# Minibinder substitutions against a Legionellaceae envelope stress induced periplasmic protein

Target protein: MKKLIWLATFTLAFILGQPSFASCDKDQKHCSTHQRLDKLATELELTPEQKEKIKTYKEQARASMKENYAQLRALRGQISALIKSDKIDEAKLDDLVAQVNKIKGAMLKSRIMIQHELYSLLTDKQKAKYQQLKQQWEDKHKD

Starting minibinder: SPESLEEIEDRVASALDNSGGDFSPDDLDFLQEKFDDAMDNPPDDDDDDEFDEMIDLFFFLLFLMIFAIISSPDN

Predicted complex (target, then binder):
């Protein structure tokens, strides 16, 4: 007599100590984005070397964003003064817009470069680990 | 603004706690747009904790986008 356990209509994966991707426990009052990043690092089994590279990327991004947002804040002040004027000087407006666009363009390029570095940092096994977690979640929520 | 960043964090947190982190490409585009909008009014103070939360959110969104790219079909 063969025992075949029929699968229920929803797959309860008793995940072997592997919770949902980057999730926190419900009722946890201080599940910050920092904690979610740490949980992601754990779920992907990042090496200490990979974690150090990510830390370096974060430190570089922090410095660059502080500089860029300080410049954007100063430009916002000049744009506000221009908006309050009796007549907009279009030459000044064009100059301010060009400066804003230059900064935003540099920020976009930096974001894409960091995405490339993070993508390249992950091993094929780690990329497959994410796809497995995502597939398990999709199976749980499929009707 | 700081209120807008908190809203983005709350939406990401809710989705992760209820859905396990499965974001559609449209969800990620929306969250990126909200992050960019929030950064139009960045924190004025030298509040290292708030800025560090912003950086962590930025990197978390980058990882979500990378995984959407990995999961994209060739079609």
């Amino acid at each position: 007599m063969k025992k075949l356990i029929w699968l229920a209509t929803f797959t309860l994966a008793f995940i072997l100590g592997q919770p949902s991707f980057a999730s926190c426990d419900k009722d946890q009052k201080h599940c910050s984005t920092h904690q979610r990043l740490d949980k992601l690092a754990t779920e992907l089994e990042l090496t200490p070397e990979q974690k150090e590279k990510i830390k370096t990327y974060k430190e570089q991004a922090r410095a660059s964003m502080k500089e860029n947002y300080a410049q954007l804040r100063a430009l916002r002040g000049q744009i506000s003064a221009l908006i309050k004027s009796d007549k907009i000087d279009e030459a000044k407006l064009d100059d301010l817009v060009a400066q804003v666009n230059k900064i935003k363009g540099a920020m976009l390029k930096s974001r894409i470069m960091i995405q490339h570095e993070l993508y390249s940092l992950l091993t094929d096994k780690q990329k497959a680990k994410y796809q497995q977690l995502k597939q398990q979640w999709e199976d749980k929520h499929k009707d | 603004s700081p209120e807008s960043l908190e809203e983005i964090e709350d939406r990401v947190a809710s989705a992760l706690d209820n859905s396990g982190g499965d974001f559609s490409p449209d969800d990620l585009d929306f969250l990126q747009e909200k992050f960019d909008d929030a950064m139009d009014n960045p924190p004025d103070d030298d509040d290292d904790d708030e800025f560090d939360e912003m950086i962590d959110l930025f990197f978390f969104l980058l990882f979500l986008m990378i995984f959407a790219i990995i999961s994209s079909p060739d079609n």

The site is mostly helical. A hydrophobic groove, lined by target residues including Leu37, Leu40, Ile114, Leu118 and Tyr119, receives the binder's third helix. Basic target residues, among them Arg36, Lys58, Arg62, Arg76 and Arg111, surround it.

All structures and binding outcomes here are computed, not measured. Each mutant is made from, and compared with, the best design so far, called the template.

## Helix 3 near target Tyr119

I66S replaces a binder isoleucine that lies against target Gln115, Leu118 and Tyr119. Predicted affinity is lower. The serine reaches only Leu118 and the binder shifts, probably because a small polar side chain fills this largely nonpolar patch poorly.

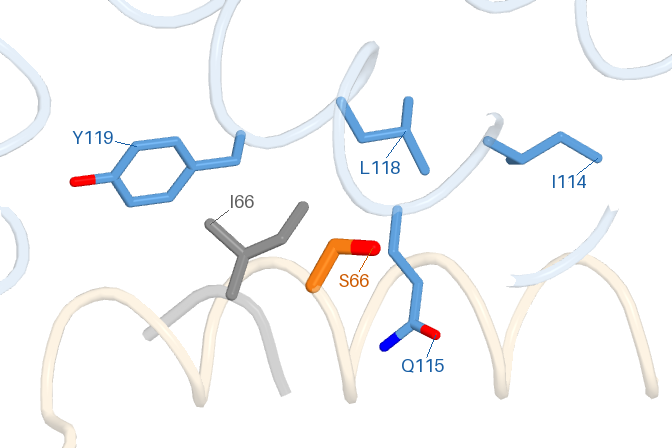
I66S beside target Gln115, Leu118 and Tyr119, with the old side chain gray, the new one orange and target residues blue. In every panel, a dashed line is a polar contact in that particular model; the description keeps to bonds found in a majority of the models.

I66V shortens the same isoleucine by one carbon. Predicted binding is stronger, and this mutant becomes the template. Valine keeps the same partners, and binder Met65 now meets target Gln115, although some contacts elsewhere lapse. A smaller side chain that remains hydrophobic may let the helix sit more comfortably.

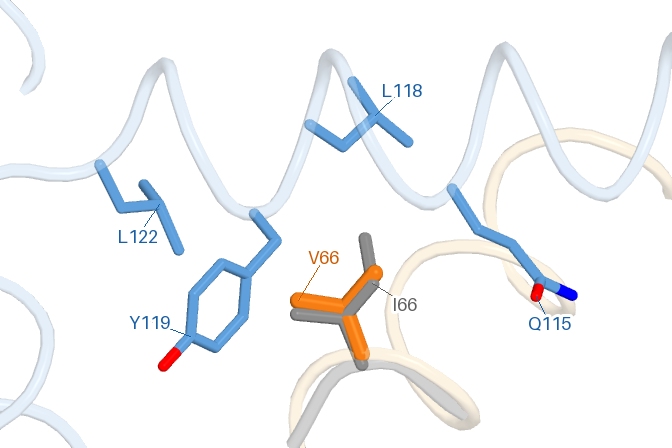
I66V with target Gln115, Leu118, Tyr119 and Leu122.

## The basic rim

Q32M changes a helix 2 glutamine resting on target Arg111. Alongside it, D56S removes a helix 3 aspartate that touches target Thr33, His34 and Leu37 and forms a salt bridge with Lys58. The pair gives a predicted gain and is carried forward. Met32 stays against Arg111, whose aliphatic stem may suit it, while Ser56 keeps Thr33 and hydrogen bonds to Lys58. This mutant alone cannot separate the two effects.

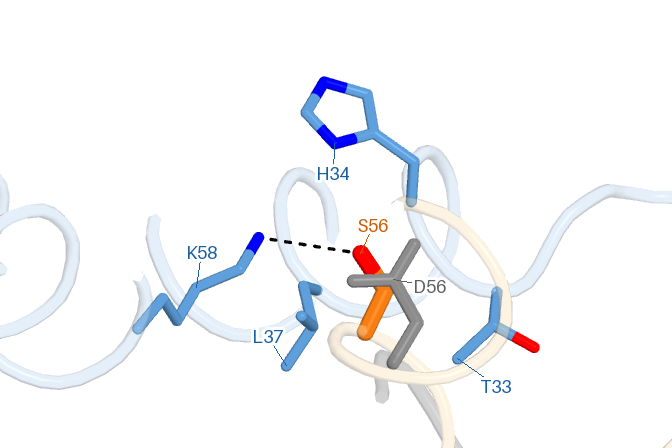
D56S with target Thr33, His34, Leu37 and Lys58.

M32E puts an acid in place of the methionine on target Arg111, and D40Q neutralizes the aspartate paired with target Arg76. Together they are predicted to destabilize the complex. Glu32 forms a salt bridge with Arg111, while Gln40 holds Arg76 only through a backbone hydrogen bond. The new ion pair apparently fails to make up for the lost one, the lost methionine packing, or both.

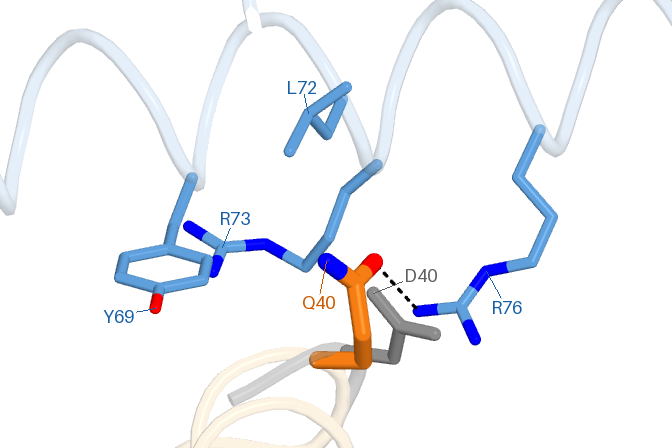
D40Q with target Tyr69, Leu72, Arg73 and Arg76.

## The groove and its flanks

F35P replaces a helix 2 phenylalanine touching target Met65, and L62I alters a helix 3 leucine set against target Ile114 and Gln115. The predicted loss is large, and no reliable bound arrangement emerges. Proline may break helix 2, and isoleucine's branch near the backbone may crowd the groove, but neither is tested alone.

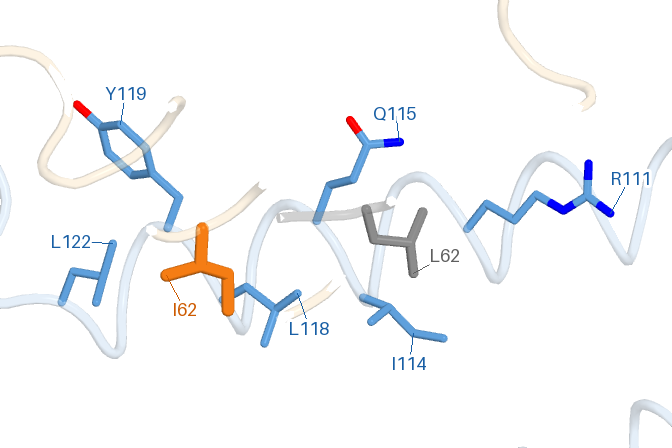
L62I, laid onto the template's pose, near target Arg111, Ile114, Gln115 and Leu118.

V66I restores isoleucine where the template's valine meets target Gln115 and Tyr119. Predicted affinity is lower. Ile66 adds contact with target Leu118, while binder Phe67 loses target Phe21. The extra carbon may displace the neighboring side chains, which would fit the earlier preference for valine.

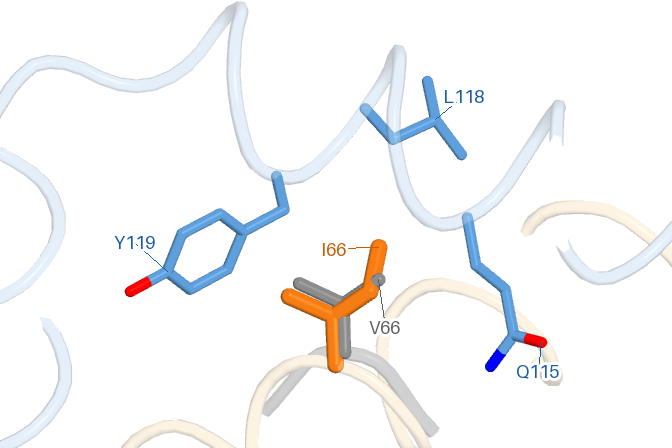
V66I with target Gln115, Leu118 and Tyr119.

F51M replaces a ring near the start of helix 3 that lies on target Arg62 and Lys66. Predicted binding is essentially unchanged, so the template stays. Methionine touches only Arg62, but binder Asp45 forms a salt bridge with Lys66, perhaps compensating.

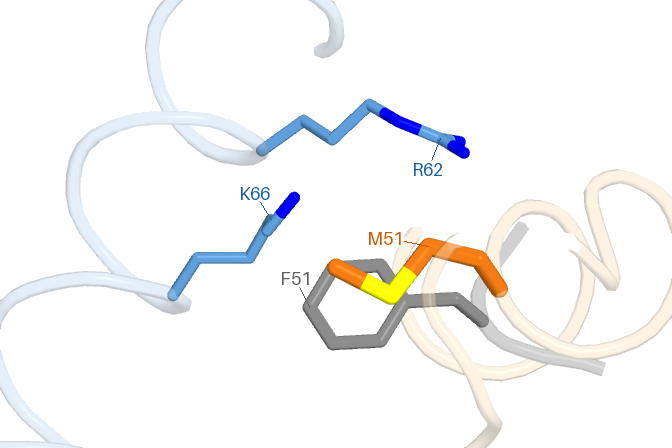
F51M with target Arg62 and Lys66.

D36F removes a helix 2 aspartate that hydrogen bonds to target Tyr69 and pairs with Arg111. In the same mutant, F58I replaces a ring lying on target Met65 and Arg111. Predicted affinity is much lower. Phe36 merely rests on Arg111, Ile58 reaches only Met65, and the binder shifts, taking Met32 off Arg111. Leaving that arginine without its acidic partner is a plausible cause, though the isoleucine may contribute.

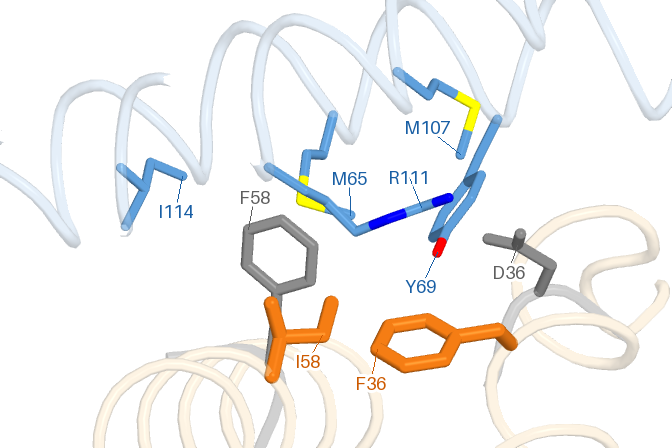
F58I and D36F with target Met65, Tyr69 and Arg111.

F59Y adds a hydroxyl to a binder ring surrounded by target Tyr57, Lys58, Ala61 and Ile114. There is no clear predicted gain or loss. Tyr59 hydrogen bonds to the backbone of Tyr57 and exchanges Ala61 for Leu118. The bond may only repay the cost of taking the hydroxyl out of water.

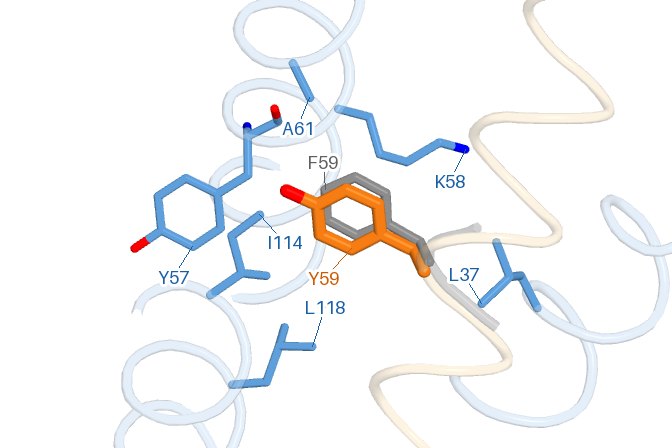
F59Y with target Tyr57, Lys58, Ala61, Ile114 and Leu118.

F67W enlarges the binder ring that contacts target Phe21, Leu40, Leu44 and Tyr130. Predicted affinity stays about the same. Tryptophan lies instead along target Tyr130, Leu133, Lys134 and Trp137 and hydrogen bonds to the Tyr130 backbone. It appears to trade one surface for another of similar value.

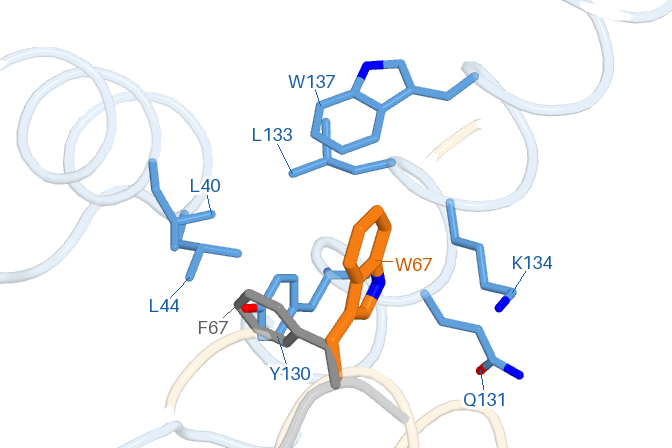
F67W with target Leu40, Leu44, Tyr130, Leu133, Lys134 and Trp137.

## Around target Thr33 and Gln115

E53I replaces a binder glutamate that only grazes target Ser32, Thr33 and His34, while L57R replaces a leucine resting on Thr33. Predicted binding is far weaker. Ile53 touches target His30, Arg57 finds no lasting partner, and the binder shifts, losing helix 2 hydrogen bonds to target Tyr69 and Arg73. Removing an acid and adding a base probably suits this positively charged site poorly, although the individual effects are unresolved.

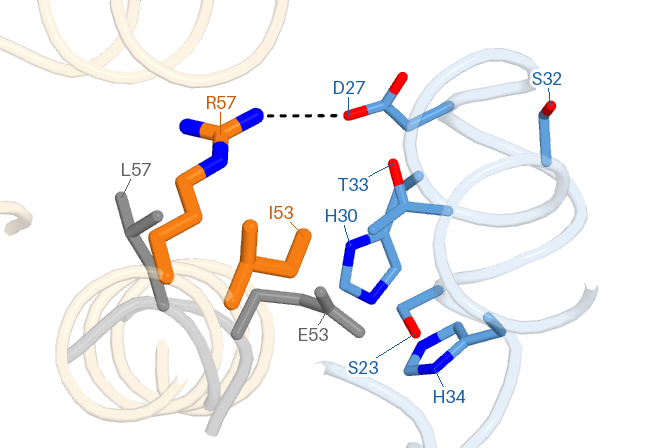
L57R and E53I near target His30, Ser32, Thr33 and His34.

E53D shortens that same loosely engaged glutamate while keeping its charge. Predicted affinity holds level. Asp53 and binder Ser56 both gain hydrogen bonds to target His34, which may be too exposed to water to add much.

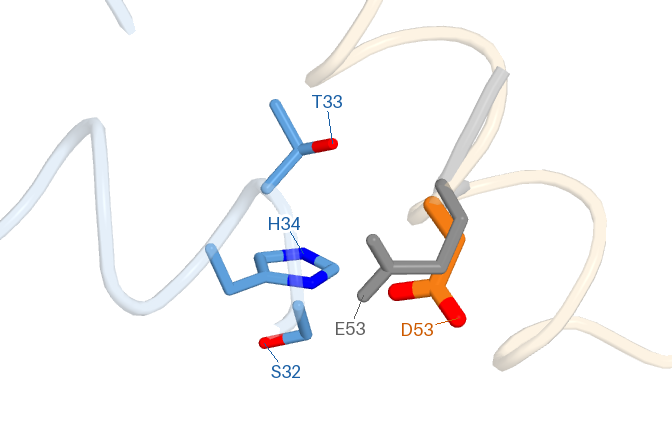
E53D with target Ser32, Thr33 and His34.

F60N removes a binder ring that spans target Ala22, Thr33, Arg36, Leu37 and Leu40, and M65L changes a binder methionine touching target Gln115. The result is a predicted loss. Leu65 keeps its contact, whereas Asn60 scarcely reaches Thr33 and Leu37. The vacated hydrophobic pocket is the likelier cause, though the substitutions are not tested separately.

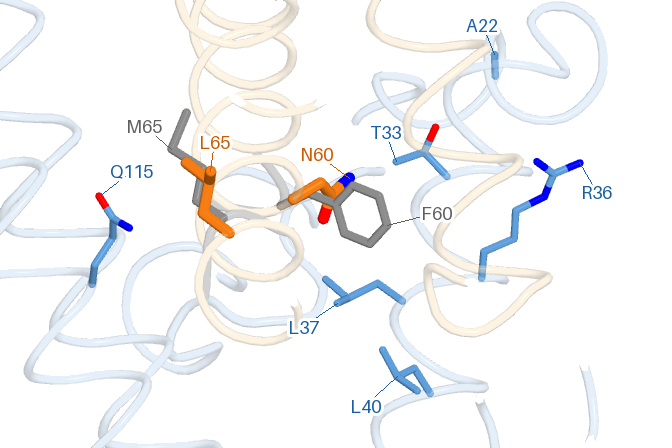
F60N and M65L with target Ala22, Thr33, Arg36, Leu37, Leu40 and Gln115.

## The borders of the groove

F58M replaces the binder ring on target Met65 and Arg111 with a flexible chain. Predicted binding is comparable to the template's. Met58 keeps target Met65, and binder Leu62 picks up Arg111. A ring therefore seems unnecessary here, though this does not show whether isoleucine alone would be tolerated.

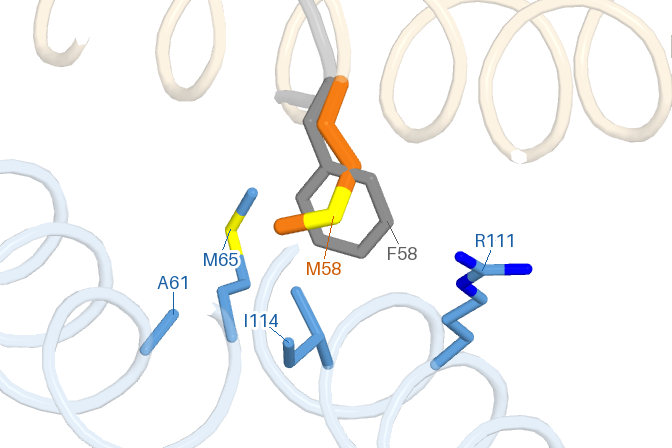
F58M with target Ala61, Met65, Arg111 and Ile114.

D40Y replaces the binder aspartate paired with target Arg76. Predicted affinity changes little. Tyrosine lies against target Leu72, Arg73 and Arg76, and this packing may stand in for the salt bridge.

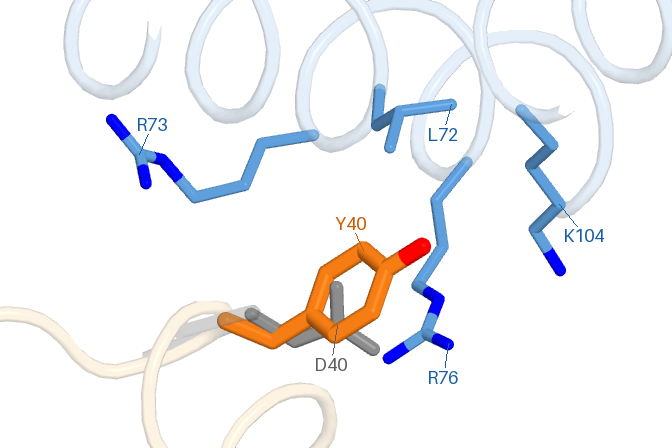
D40Y with target Leu72, Arg73, Arg76 and Lys104.

S56D returns aspartate to the position where serine touches target Thr33 and hydrogen bonds to Lys58. It is predicted to stabilize the complex and becomes the template. Asp56 regains the Lys58 salt bridge, hydrogen bonds to target His34 and contacts Thr33 and Leu37, so its charge probably suits this spot. The mutant differs from the I66V design only by Q32M, which assigns the earlier paired gain to Met32.

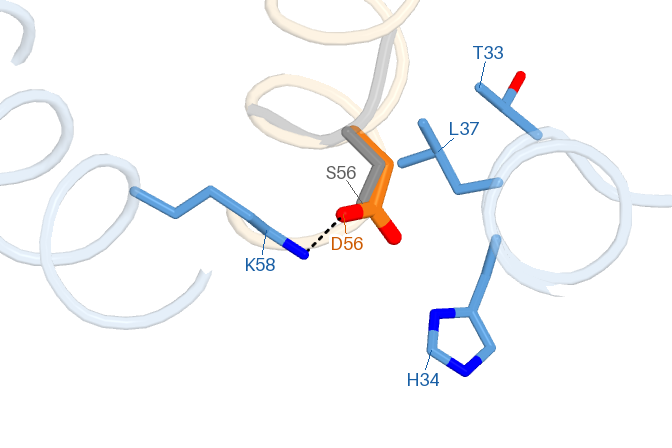
S56D with target Thr33, His34, Leu37 and Lys58.

## The periphery

F23L alters a binder loop residue that has no consistent contact with the target. Predicted binding is about equal. Leucine also stays clear of the target, which probably explains the indifference.

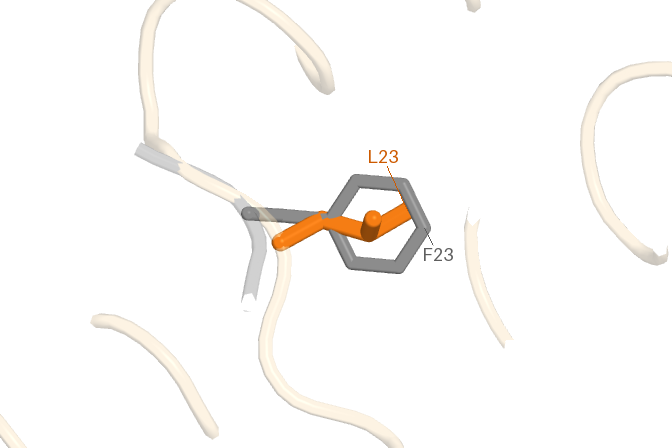
F23L, with no target residue close enough to be drawn.

A13E places an acid on helix 1, where alanine just brushes target Arg36. Predicted affinity is lower. Glu13 hydrogen bonds to target His30 and lies against it and Arg36 without forming a salt bridge, while binder Met54 loses target Met65. These contacts do not clearly explain the result.

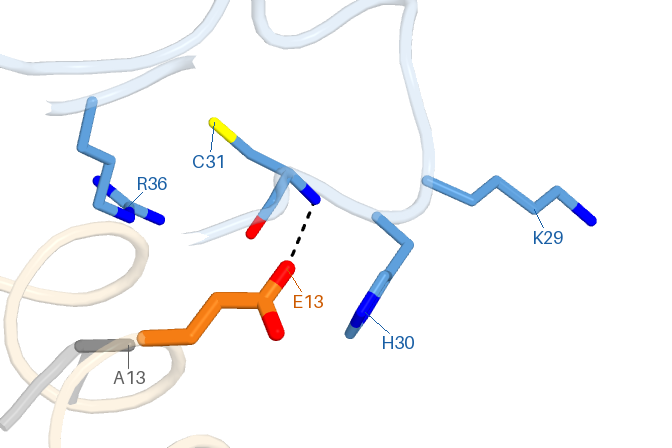
A13E with target Lys29, His30, Cys31 and Arg36.

F51M, now made in the template carrying Asp56, again replaces the ring on target Arg62 and Lys66. Predicted binding is again much the same. Methionine keeps only Arg62, suggesting that the ring's contact with Lys66 contributes little.

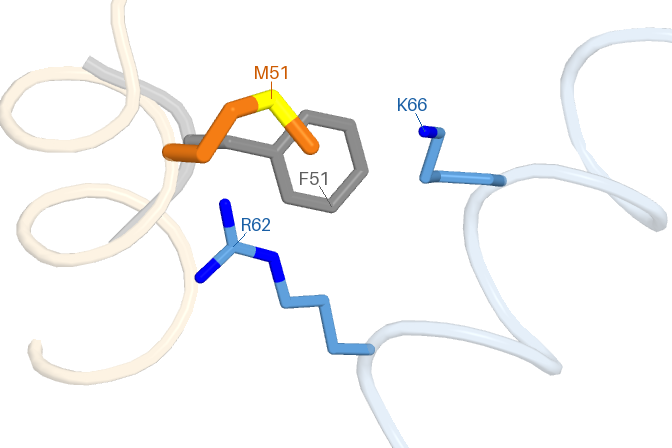
F51M in the Asp56 template, with target Arg62 and Lys66.

## The complex as a whole

The best design is the S56D mutant, which differs from the start only by Q32M and I66V. Its predicted binding is far stronger than the starting design's, and its interface is modelled with confidence.

Final minibinder: SPESLEEIEDRVASALDNSGGDFSPDDLDFLMEKFDDAMDNPPDDDDDDEFDEMIDLFFFLLFLMVFAIISSPDN

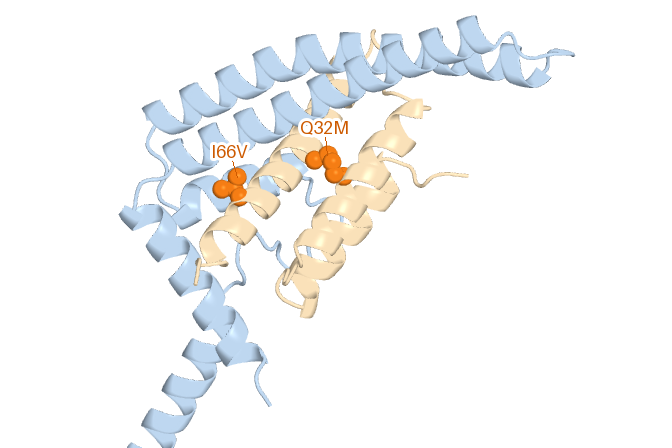
The final complex, with the target pale blue, the binder pale orange and the side chains that differ from the start as orange spheres.

The predictions favor a hydrophobic helix in the groove, bordered by acids that meet the basic rim. Binder Phe59, Phe60, Leu62, Phe63, Val66, Phe67 and Ile70 form the core, although Phe63 and Ile70 are never varied. Position 66 favors valine over both isoleucine and serine. Positions 59 and 67 accept a larger aromatic residue, and positions 51 and 58 accept methionine, all without predicted gain. Position 60 appears to need a large hydrophobic side chain.

At the rim, the predictions favor methionine at binder position 32 against target Arg111 and aspartate at 56 against target His34 and Lys58. Binder Asp36, paired with Arg111, also seems worth keeping, while position 40 takes aspartate or tyrosine. The large predicted losses, all from paired substitutions, argue against proline within helix 2, stripping the acid from Arg111, and making the binder more positive near target Thr33. Extra polar contacts are not enough in themselves: glutamate at position 13 adds a hydrogen bond yet lowers predicted affinity.